A nanobody against bacterial DNA polymerase III, mutant by mutant

The target, from bacterial DNA polymerase III and possibly just one domain of it, is: MEVNDIVLFDHQLLLNRSNNIDYKEGIIKSTISLMNFLKKNDLLIGIDPFNEDGSIKENIVIRKSNVTDEGFQLFVKPVNNWWNALDRGTPPEKVTILENGLKKILAAKK

The starting nanobody is: QVQLVESGGGLVQAEGSLRLSCLVSGDTFPTDLYGWYRQAPGKQREFVARILFLRVTEYADSVRGRFTISKDNSKKTLYLQMGSLQPEDTAVYYCRLESTEDYWGQGTQVTVSS

Here is the predicted structure of the unmutated complex.
Amino acid sequence: MEVNDIVLFDHQLLLNRSNNIDYKEGIIKSTISLMNFLKKNDLLIGIDPFNEDGSIKENIVIRKSNVTDEGFQLFVKPVNNWWNALDRGTPPEKVTILENGLKKILAAKK
Amino acid sequence: QVQLVESGGGLVQAEGSLRLSCLVSGDTFPTDLYGWYRQAPGKQREFVARILFLRVTEYADSVRGRFTISKDNSKKTLYLQMGSLQPEDTAVYYCRLESTEDYWGQGTQVTVSS
Repeated sequence: MEVNDIVLFDHQLLLNRSNNIDYKEGIIKSTISLMNFLKKNDLLIGIDPFNEDGSIKENIVIRKSNVTDEGFQLFVKPVNNWWNALDRGTPPEKVTILENGLKKILAAKK
Repeated sequence: QVQLVESGGGLVQAEGSLRLSCLVSGDTFPTDLYGWYRQAPGKQREFVARILFLRVTEYADSVRGRFTISKDNSKKTLYLQMGSLQPEDTAVYYCRLESTEDYWGQGTQVTVSS
């Protein structure tokens, strides 16, 4: 067991909190948006959250070791800000908060 | 370490209204599950209401239409608005947070007189 390899995201844990269909659909849409963003921006290491048909894998767990340093920094604050926005009604497909967060992280590397 | 403190309980007449609050301290996440439970004398603790991520709400059948759960993330407060109260609603009400750990408040007494 890797004590320092903390879990950043667990799809099944979130999905199984309720059998409510609207909740499950919302979790699935938000997971797809987040995984697409991480993959598109080359932030994932050693993991592909999508099946060949483009659907999300059922048992995706993202750990600290599955992301670049920039990916980890995204989870420190921008992902939570984005989740708070979803909680206020922002559509899951709108990832502007994540885009802006990544831009700031990349700018700070210098 | 999360702590939950309920307030707003008291004595109210039947058909009255009351709003319970639960102040949450400590580190929490938007995906945490917040709920209200209650326990009447001689009965098991029972589910009342919960609010999930994406503000999805669920209610026990006995309170649906009379009670409304809500949360204010900026104030770190969970609410239960109780309307059309009946003597059967008399209980100690507990707030609950399901995160990486399971946290409970110490409870607030609600007494509905006939």

The site is mostly helical. The target's Leu14, Tyr23, Ile27, Trp83 and Leu86 offer nonpolar surface, while Arg17, Ser18 and Asp87 offer polar partners. The binder meets them mainly with its CDR1 and CDR2 loops, and its framework Lys71 forms a salt bridge with the target's Asp87. Numbering runs sequentially along each chain, with no antibody scheme. Every structure and binding change here is computed from a prediction of the complex, not measured.

Pro30 to Arg, Leu54 to Ile and Arg55 to Ser on the binder: predicted binding is far down against the running best, the starting design. Originally, Pro30 in CDR1 rests on the target's Asn80, Trp83 and Asn84. In CDR2, Leu54 lies against the target's Gly26 and Leu86, and both it and Arg55 hydrogen-bond to Asp87. The mutant has no reliable pose, so its contacts are unknown. Removing a positive charge beside an aspartate may be part of the cost.

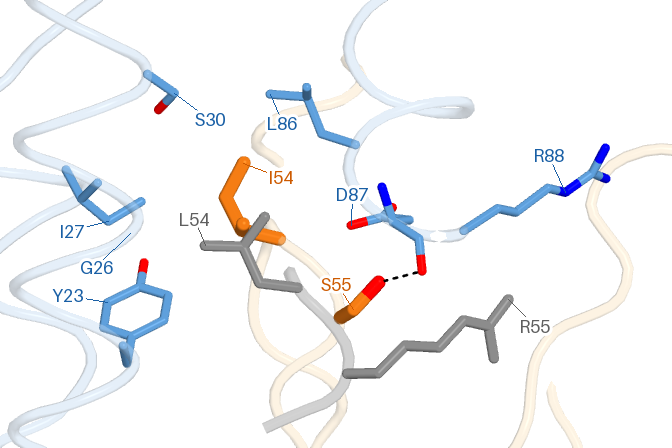
Leu54 to Ile and Arg55 to Ser near the target's Gly26, Leu86 and Asp87, with old side chains gray, new ones orange and target residues blue. Each close-up shows one of several predicted models, with close polar atoms joined by dashes; the text goes by what most predictions agree on, which may be fewer bonds.

The way I see it, Pro30 to Ser with Leu52 to Gly is a large predicted loss for binding. The binder's Leu52, in CDR2, normally lies against the target's Arg17, Ser18 and Tyr23. The model cannot place this mutant with confidence. Glycine removes that packing side chain and serine gives up proline's rigidity, so both loops plausibly loosen.

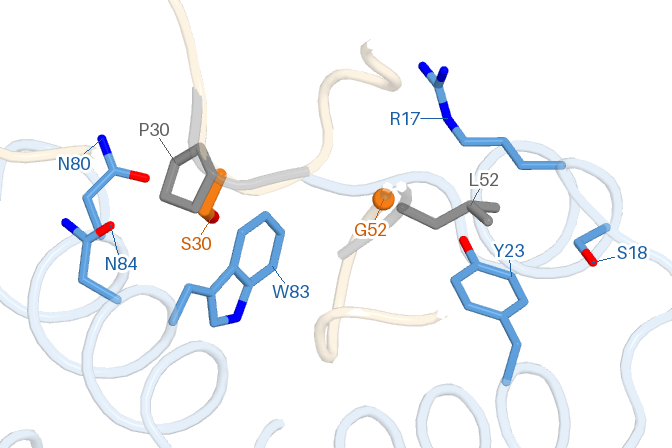
Pro30 to Ser and Leu52 to Gly, laid onto the earlier pose near the target's Tyr23 and Trp83.

Leu52 to Met with Phe53 to Tyr in the binder is predicted to weaken binding sharply. Phe53 in CDR2 sits among the target's Ile27, Trp83, Leu86 and Asp87. No dependable pose emerges, but tyrosine could bring a hydroxyl into largely nonpolar surroundings, and methionine is floppier than leucine.

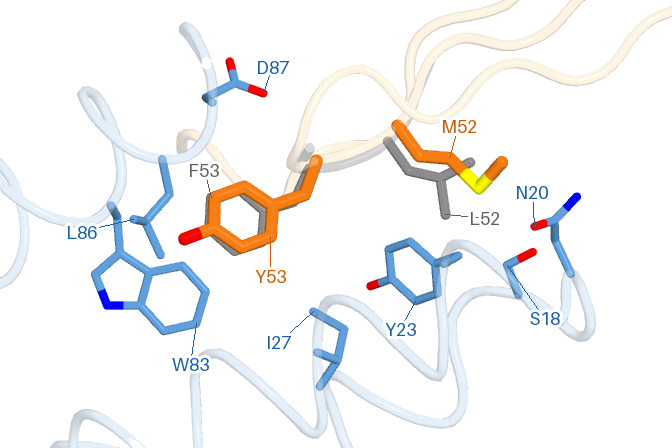
Leu52 to Met and Phe53 to Tyr near the target's Tyr23, Ile27 and Trp83.

It seems from the prediction that the mutant with Leu52 to Tyr, Phe53 to Leu and Glu98 to Val binds far less strongly than the running best. Glu98 in CDR3 only grazes the target's Arg17 to begin with. The new pose is uncertain, though I suspect that enlarging position 52 while shrinking 53 spoils the fit around the target's Tyr23 and Ile27.

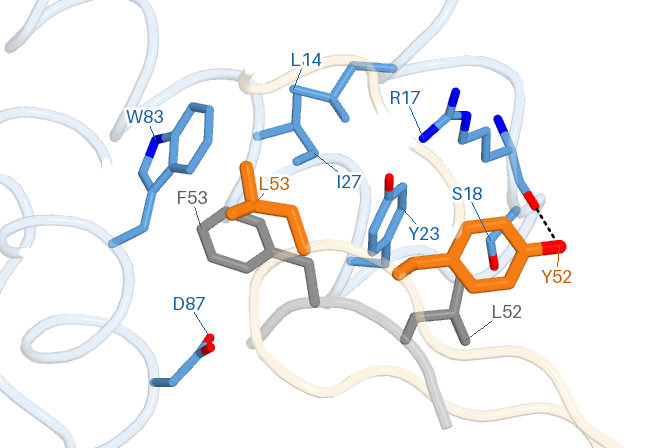
Leu52 to Tyr and Phe53 to Leu near the target's Arg17, Tyr23 and Ile27.

Thr31 to Glu, Arg55 to Phe and Glu58 to Asn make what is probably a much worse binder, by prediction. In the running best, Thr31 in CDR1 touches the target's Leu14 and Trp83, and Glu58 in CDR2 hydrogen-bonds to the target's Ser18. Without a trustworthy pose, we can only infer that glutamate suits those nonpolar neighbors poorly and that phenylalanine cannot replace arginine's polar side chain.

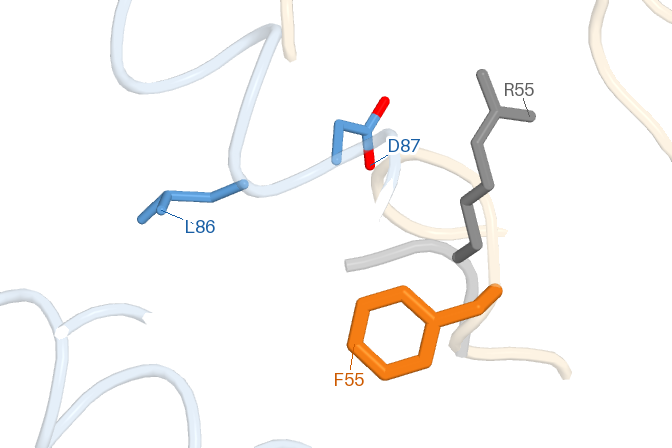
Arg55 to Phe, laid onto the earlier pose beside the target's Leu86 and Asp87.

Thr31 to Ser and Val56 to Thr on the binder: predicted binding is down against the running best. Val56 in CDR2 leans on the target's Asn20 and Tyr23. The mutant's placement is unresolved, but each mutation removes a methyl group from a packing residue, which may thin the nonpolar contact.

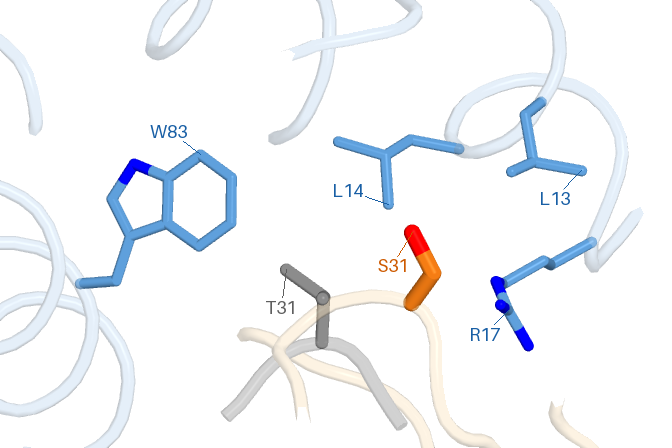
Thr31 to Ser, laid onto the earlier pose near the target's Leu14, Arg17 and Trp83.

As I read it, Pro30 to Ile, Phe53 to Tyr and Arg55 to Gln add up to a heavy predicted loss. The original residues all meet the target's helix running from Asn80 to Asp87. With no convincing pose, the lost rigidity, added hydroxyl and missing charge all remain possible causes.

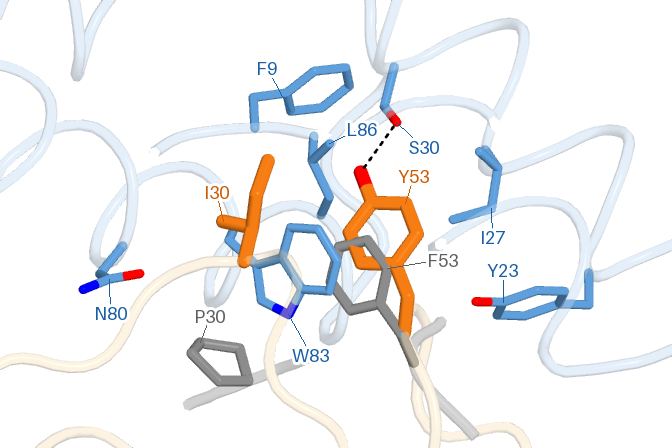
Pro30 to Ile and Phe53 to Tyr near the target's Ile27, Asn80 and Trp83.

Thr31 to Asn with Phe53 to Pro is predicted to weaken binding. Asn31 keeps the contacts with the target's Leu14 and Trp83, and its backbone gains a hydrogen bond to Arg17. Pro53 touches the target's Tyr23, leaving the patch that phenylalanine covered. The binder's Leu54 now reaches Ile27, its Leu33 meets Arg17, and its Arg55 bonds to the backbone of Arg88, but the Lys71 salt bridge disappears. These additions apparently fail to make up for the missing ring and ion pair.

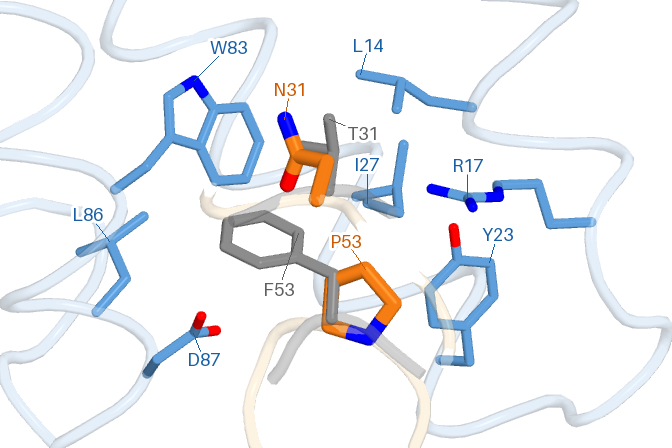
Thr31 to Asn and Phe53 to Pro near the target's Leu14, Tyr23 and Trp83.

It seems that the Thr31 to Glu, Phe53 to Val mutant binds far less strongly in the model. Both original residues touch the target's Trp83. The pose is too uncertain to read, but a charge beside that ring and less cover over it are plausible penalties.

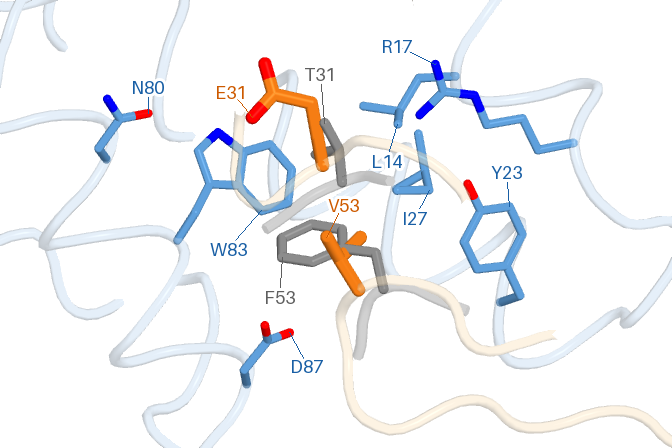
Thr31 to Glu and Phe53 to Val near the target's Leu14, Ile27 and Trp83.

Leu33 to Ile, Leu52 to Phe and Phe53 to Leu give what is expected to be a much poorer binder. Leu33 in CDR1 starts out just brushing the target's Arg17. No firm pose results. Swapping the side chains at 52 and 53 preserves the loop's composition, so their placement may matter more than overall greasiness.

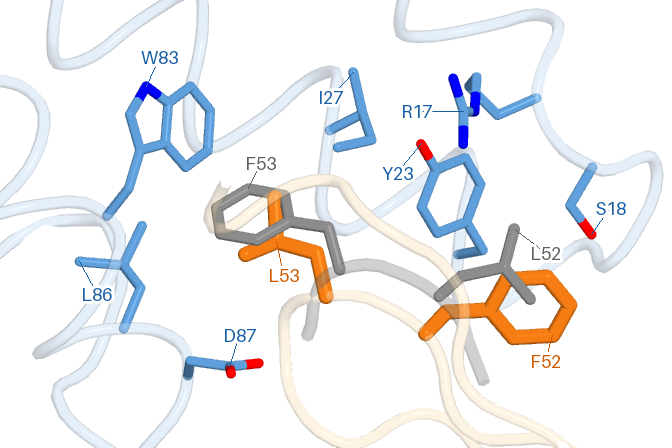
Leu52 to Phe and Phe53 to Leu near the target's Tyr23, Ile27 and Trp83.

Pro30 to His and Ser99 to Asp on the binder: computed binding is far down. Ser99 in CDR3 hardly reaches the target's Arg17, whereas Pro30 sits against Trp83. That makes losing the proline my first suspect, although no settled pose confirms it.

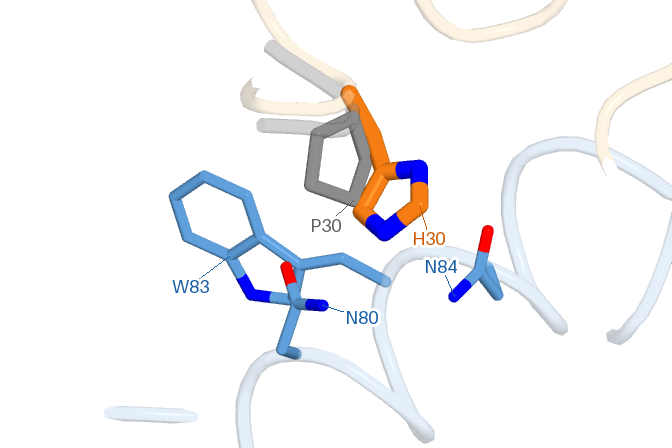
Pro30 to His beside the target's Asn80, Trp83 and Asn84.

To my eye, Leu54 to Thr with Arg55 to Tyr is a large predicted loss. The model again finds no clear placement. Threonine offers less nonpolar surface to the target's Gly26 and Leu86, and tyrosine has no charge to complement Asp87, so either could contribute.

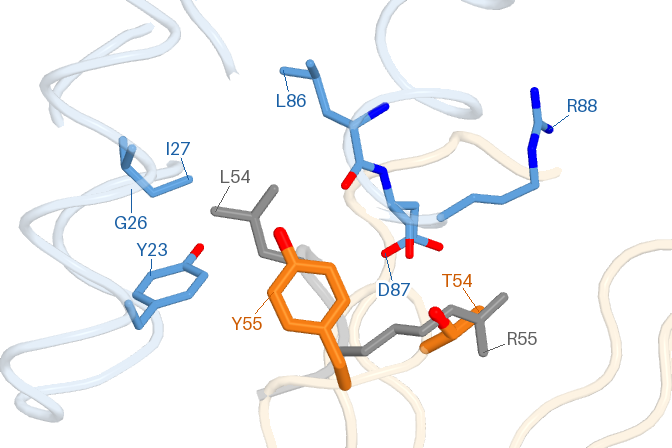
Leu54 to Thr and Arg55 to Tyr, laid onto the earlier pose near the target's Leu86 and Asp87.

Arg55 to Lys with Glu58 to Leu in the binder is predicted to weaken binding. Lysine keeps the charge near the target's Asp87 but has fewer hydrogen-bond donors, and leucine's side chain cannot bond to Ser18. The pose is unreliable, so these explanations remain guesses.

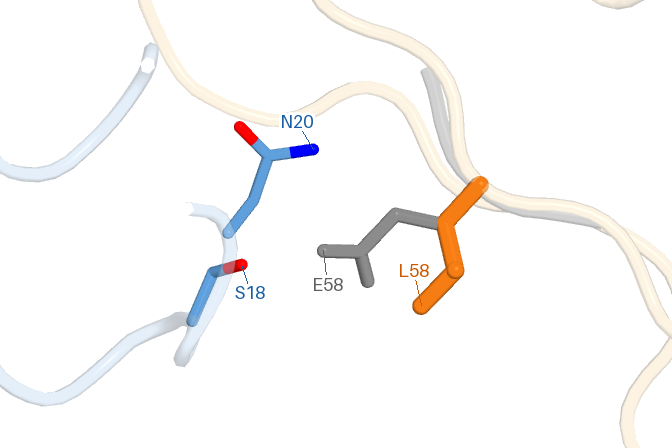
Glu58 to Leu, laid onto the earlier pose beside the target's Ser18 and Asn20.

It seems that the mutant with Thr31 to Ile, Leu33 to Ala and Thr100 to Leu binds more strongly than the running best in the model. Ile31 still meets the target's Leu14 and Trp83, now with a wholly nonpolar side chain, and its backbone bonds to Arg17. Ala33, like the leucine, only skims Arg17. In CDR3, Leu100 reaches the target's Val7, where threonine had no steady contact. The binder's Arg50 also bonds to the backbone of Arg17, and the backbone of its Ser99 bonds to that residue too. Better nonpolar packing and a better-held Arg17 could explain the gain, but the credit cannot be divided. All three mutations carry forward into the new running best.

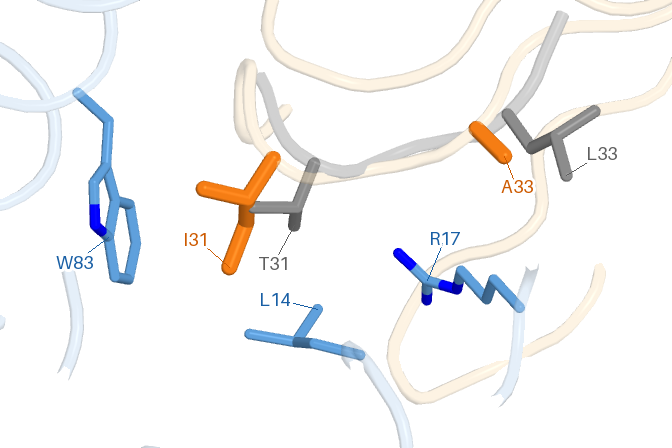
Thr31 to Ile and Leu33 to Ala near the target's Leu14, Arg17 and Trp83.

Ile31 to Ser, Ala33 to Val and Phe53 to Gly make a far worse predicted binder than this new running best. Ser31 keeps the backbone bond to the target's Arg17 and the contact with Trp83, but loses Leu14. Val33 presses on Arg17, while Gly53 scarcely reaches Tyr23 and Asp87. The binder's Leu52 meets Ser18, and its Leu54 picks up Ile27 and Trp83, yet leucine seems too little to replace so much lost bulk.

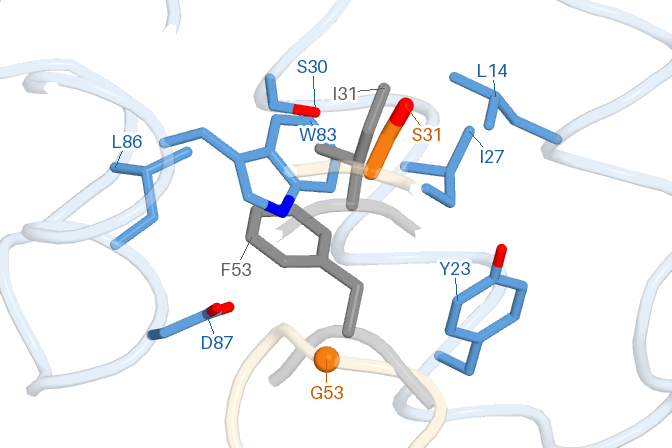
Ile31 to Ser and Phe53 to Gly near the target's Leu14, Ile27 and Trp83.

Phe53 to Pro and Leu54 to Phe on the binder: predicted binding is up against the running best. Pro53 leaves the old patch for the target's Tyr23. Phe54 keeps leucine's contacts with Gly26 and Leu86 and its backbone bond to Asp87, and adds Tyr23 and Ile27. The binder's Leu52 and Glu98 settle against Ser18 and Arg17 respectively, while the Lys71 salt bridge is lost. Pro53 earlier accompanied a loss, with Leu54 beside it. My inference is that it works when its neighbor supplies the ring, although the two mutants also differ at 31, 33 and 100. Both mutations carry forward.

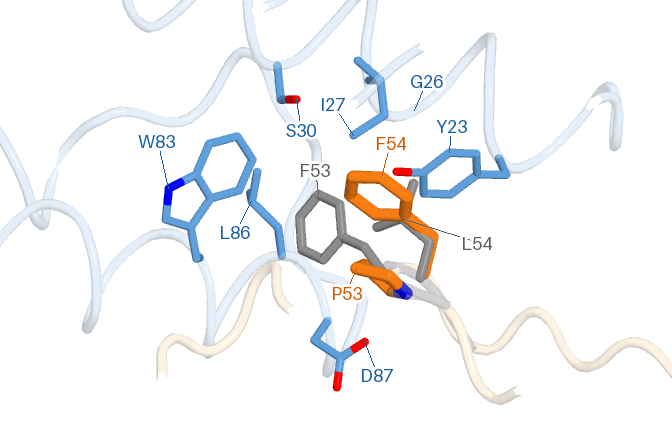
Phe53 to Pro and Leu54 to Phe near the target's Tyr23, Gly26, Ile27 and Leu86.

The overall best therefore carries Thr31 to Ile, Leu33 to Ala, Phe53 to Pro, Leu54 to Phe and Thr100 to Leu. It is predicted to bind far better than the start, with moderate confidence in the modelled interface.

Its sequence is: QVQLVESGGGLVQAEGSLRLSCLVSGDTFPIDAYGWYRQAPGKQREFVARILPFRVTEYADSVRGRFTISKDNSKKTLYLQMGSLQPEDTAVYYCRLESLEDYWGQGTQVTVSS

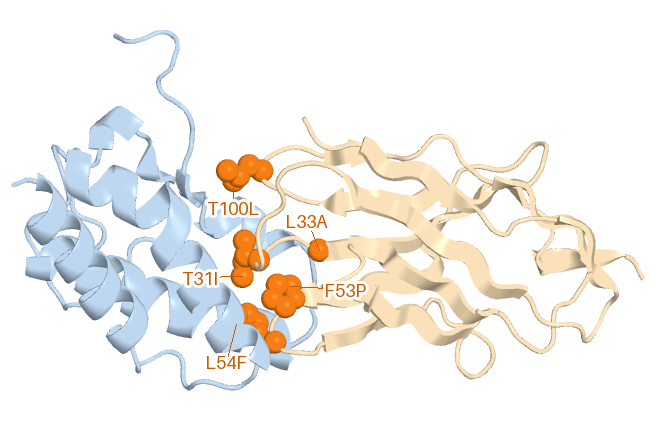
The whole final complex, with the target pale blue, the binder pale orange and side chains that differ from the start as orange spheres.

The predictions favor nonpolar cover for the target's helices, with polar anchors around it. On the binder, that means Ile31 against Leu14, Ile27 and Trp83, and a phenylalanine in CDR2 reaching Ile27 and Leu86, best seen at 54 beside Pro53. Leu100 extends the cover to the target's Val7, and a small Ala33 is compatible with hydrogen bonds from the binder's residues 31, 50, 98 and 99 to Arg17.

They also favor keeping the binder's Pro30 on Trp83, Leu52 and Val56 on Tyr23, Arg55 bonded to the backbone of Asp87 and Arg88, and Glu58 bonded to Ser18. The Lys71 salt bridge appears dispensable. The changes to avoid are polar or charged replacements at 31, aromatics or glycine at 52, and removing or hydroxylating the ring at 53 without supplying one at 54. Since every mutant combines mutations, each of these preferences is an inference about a position in its context.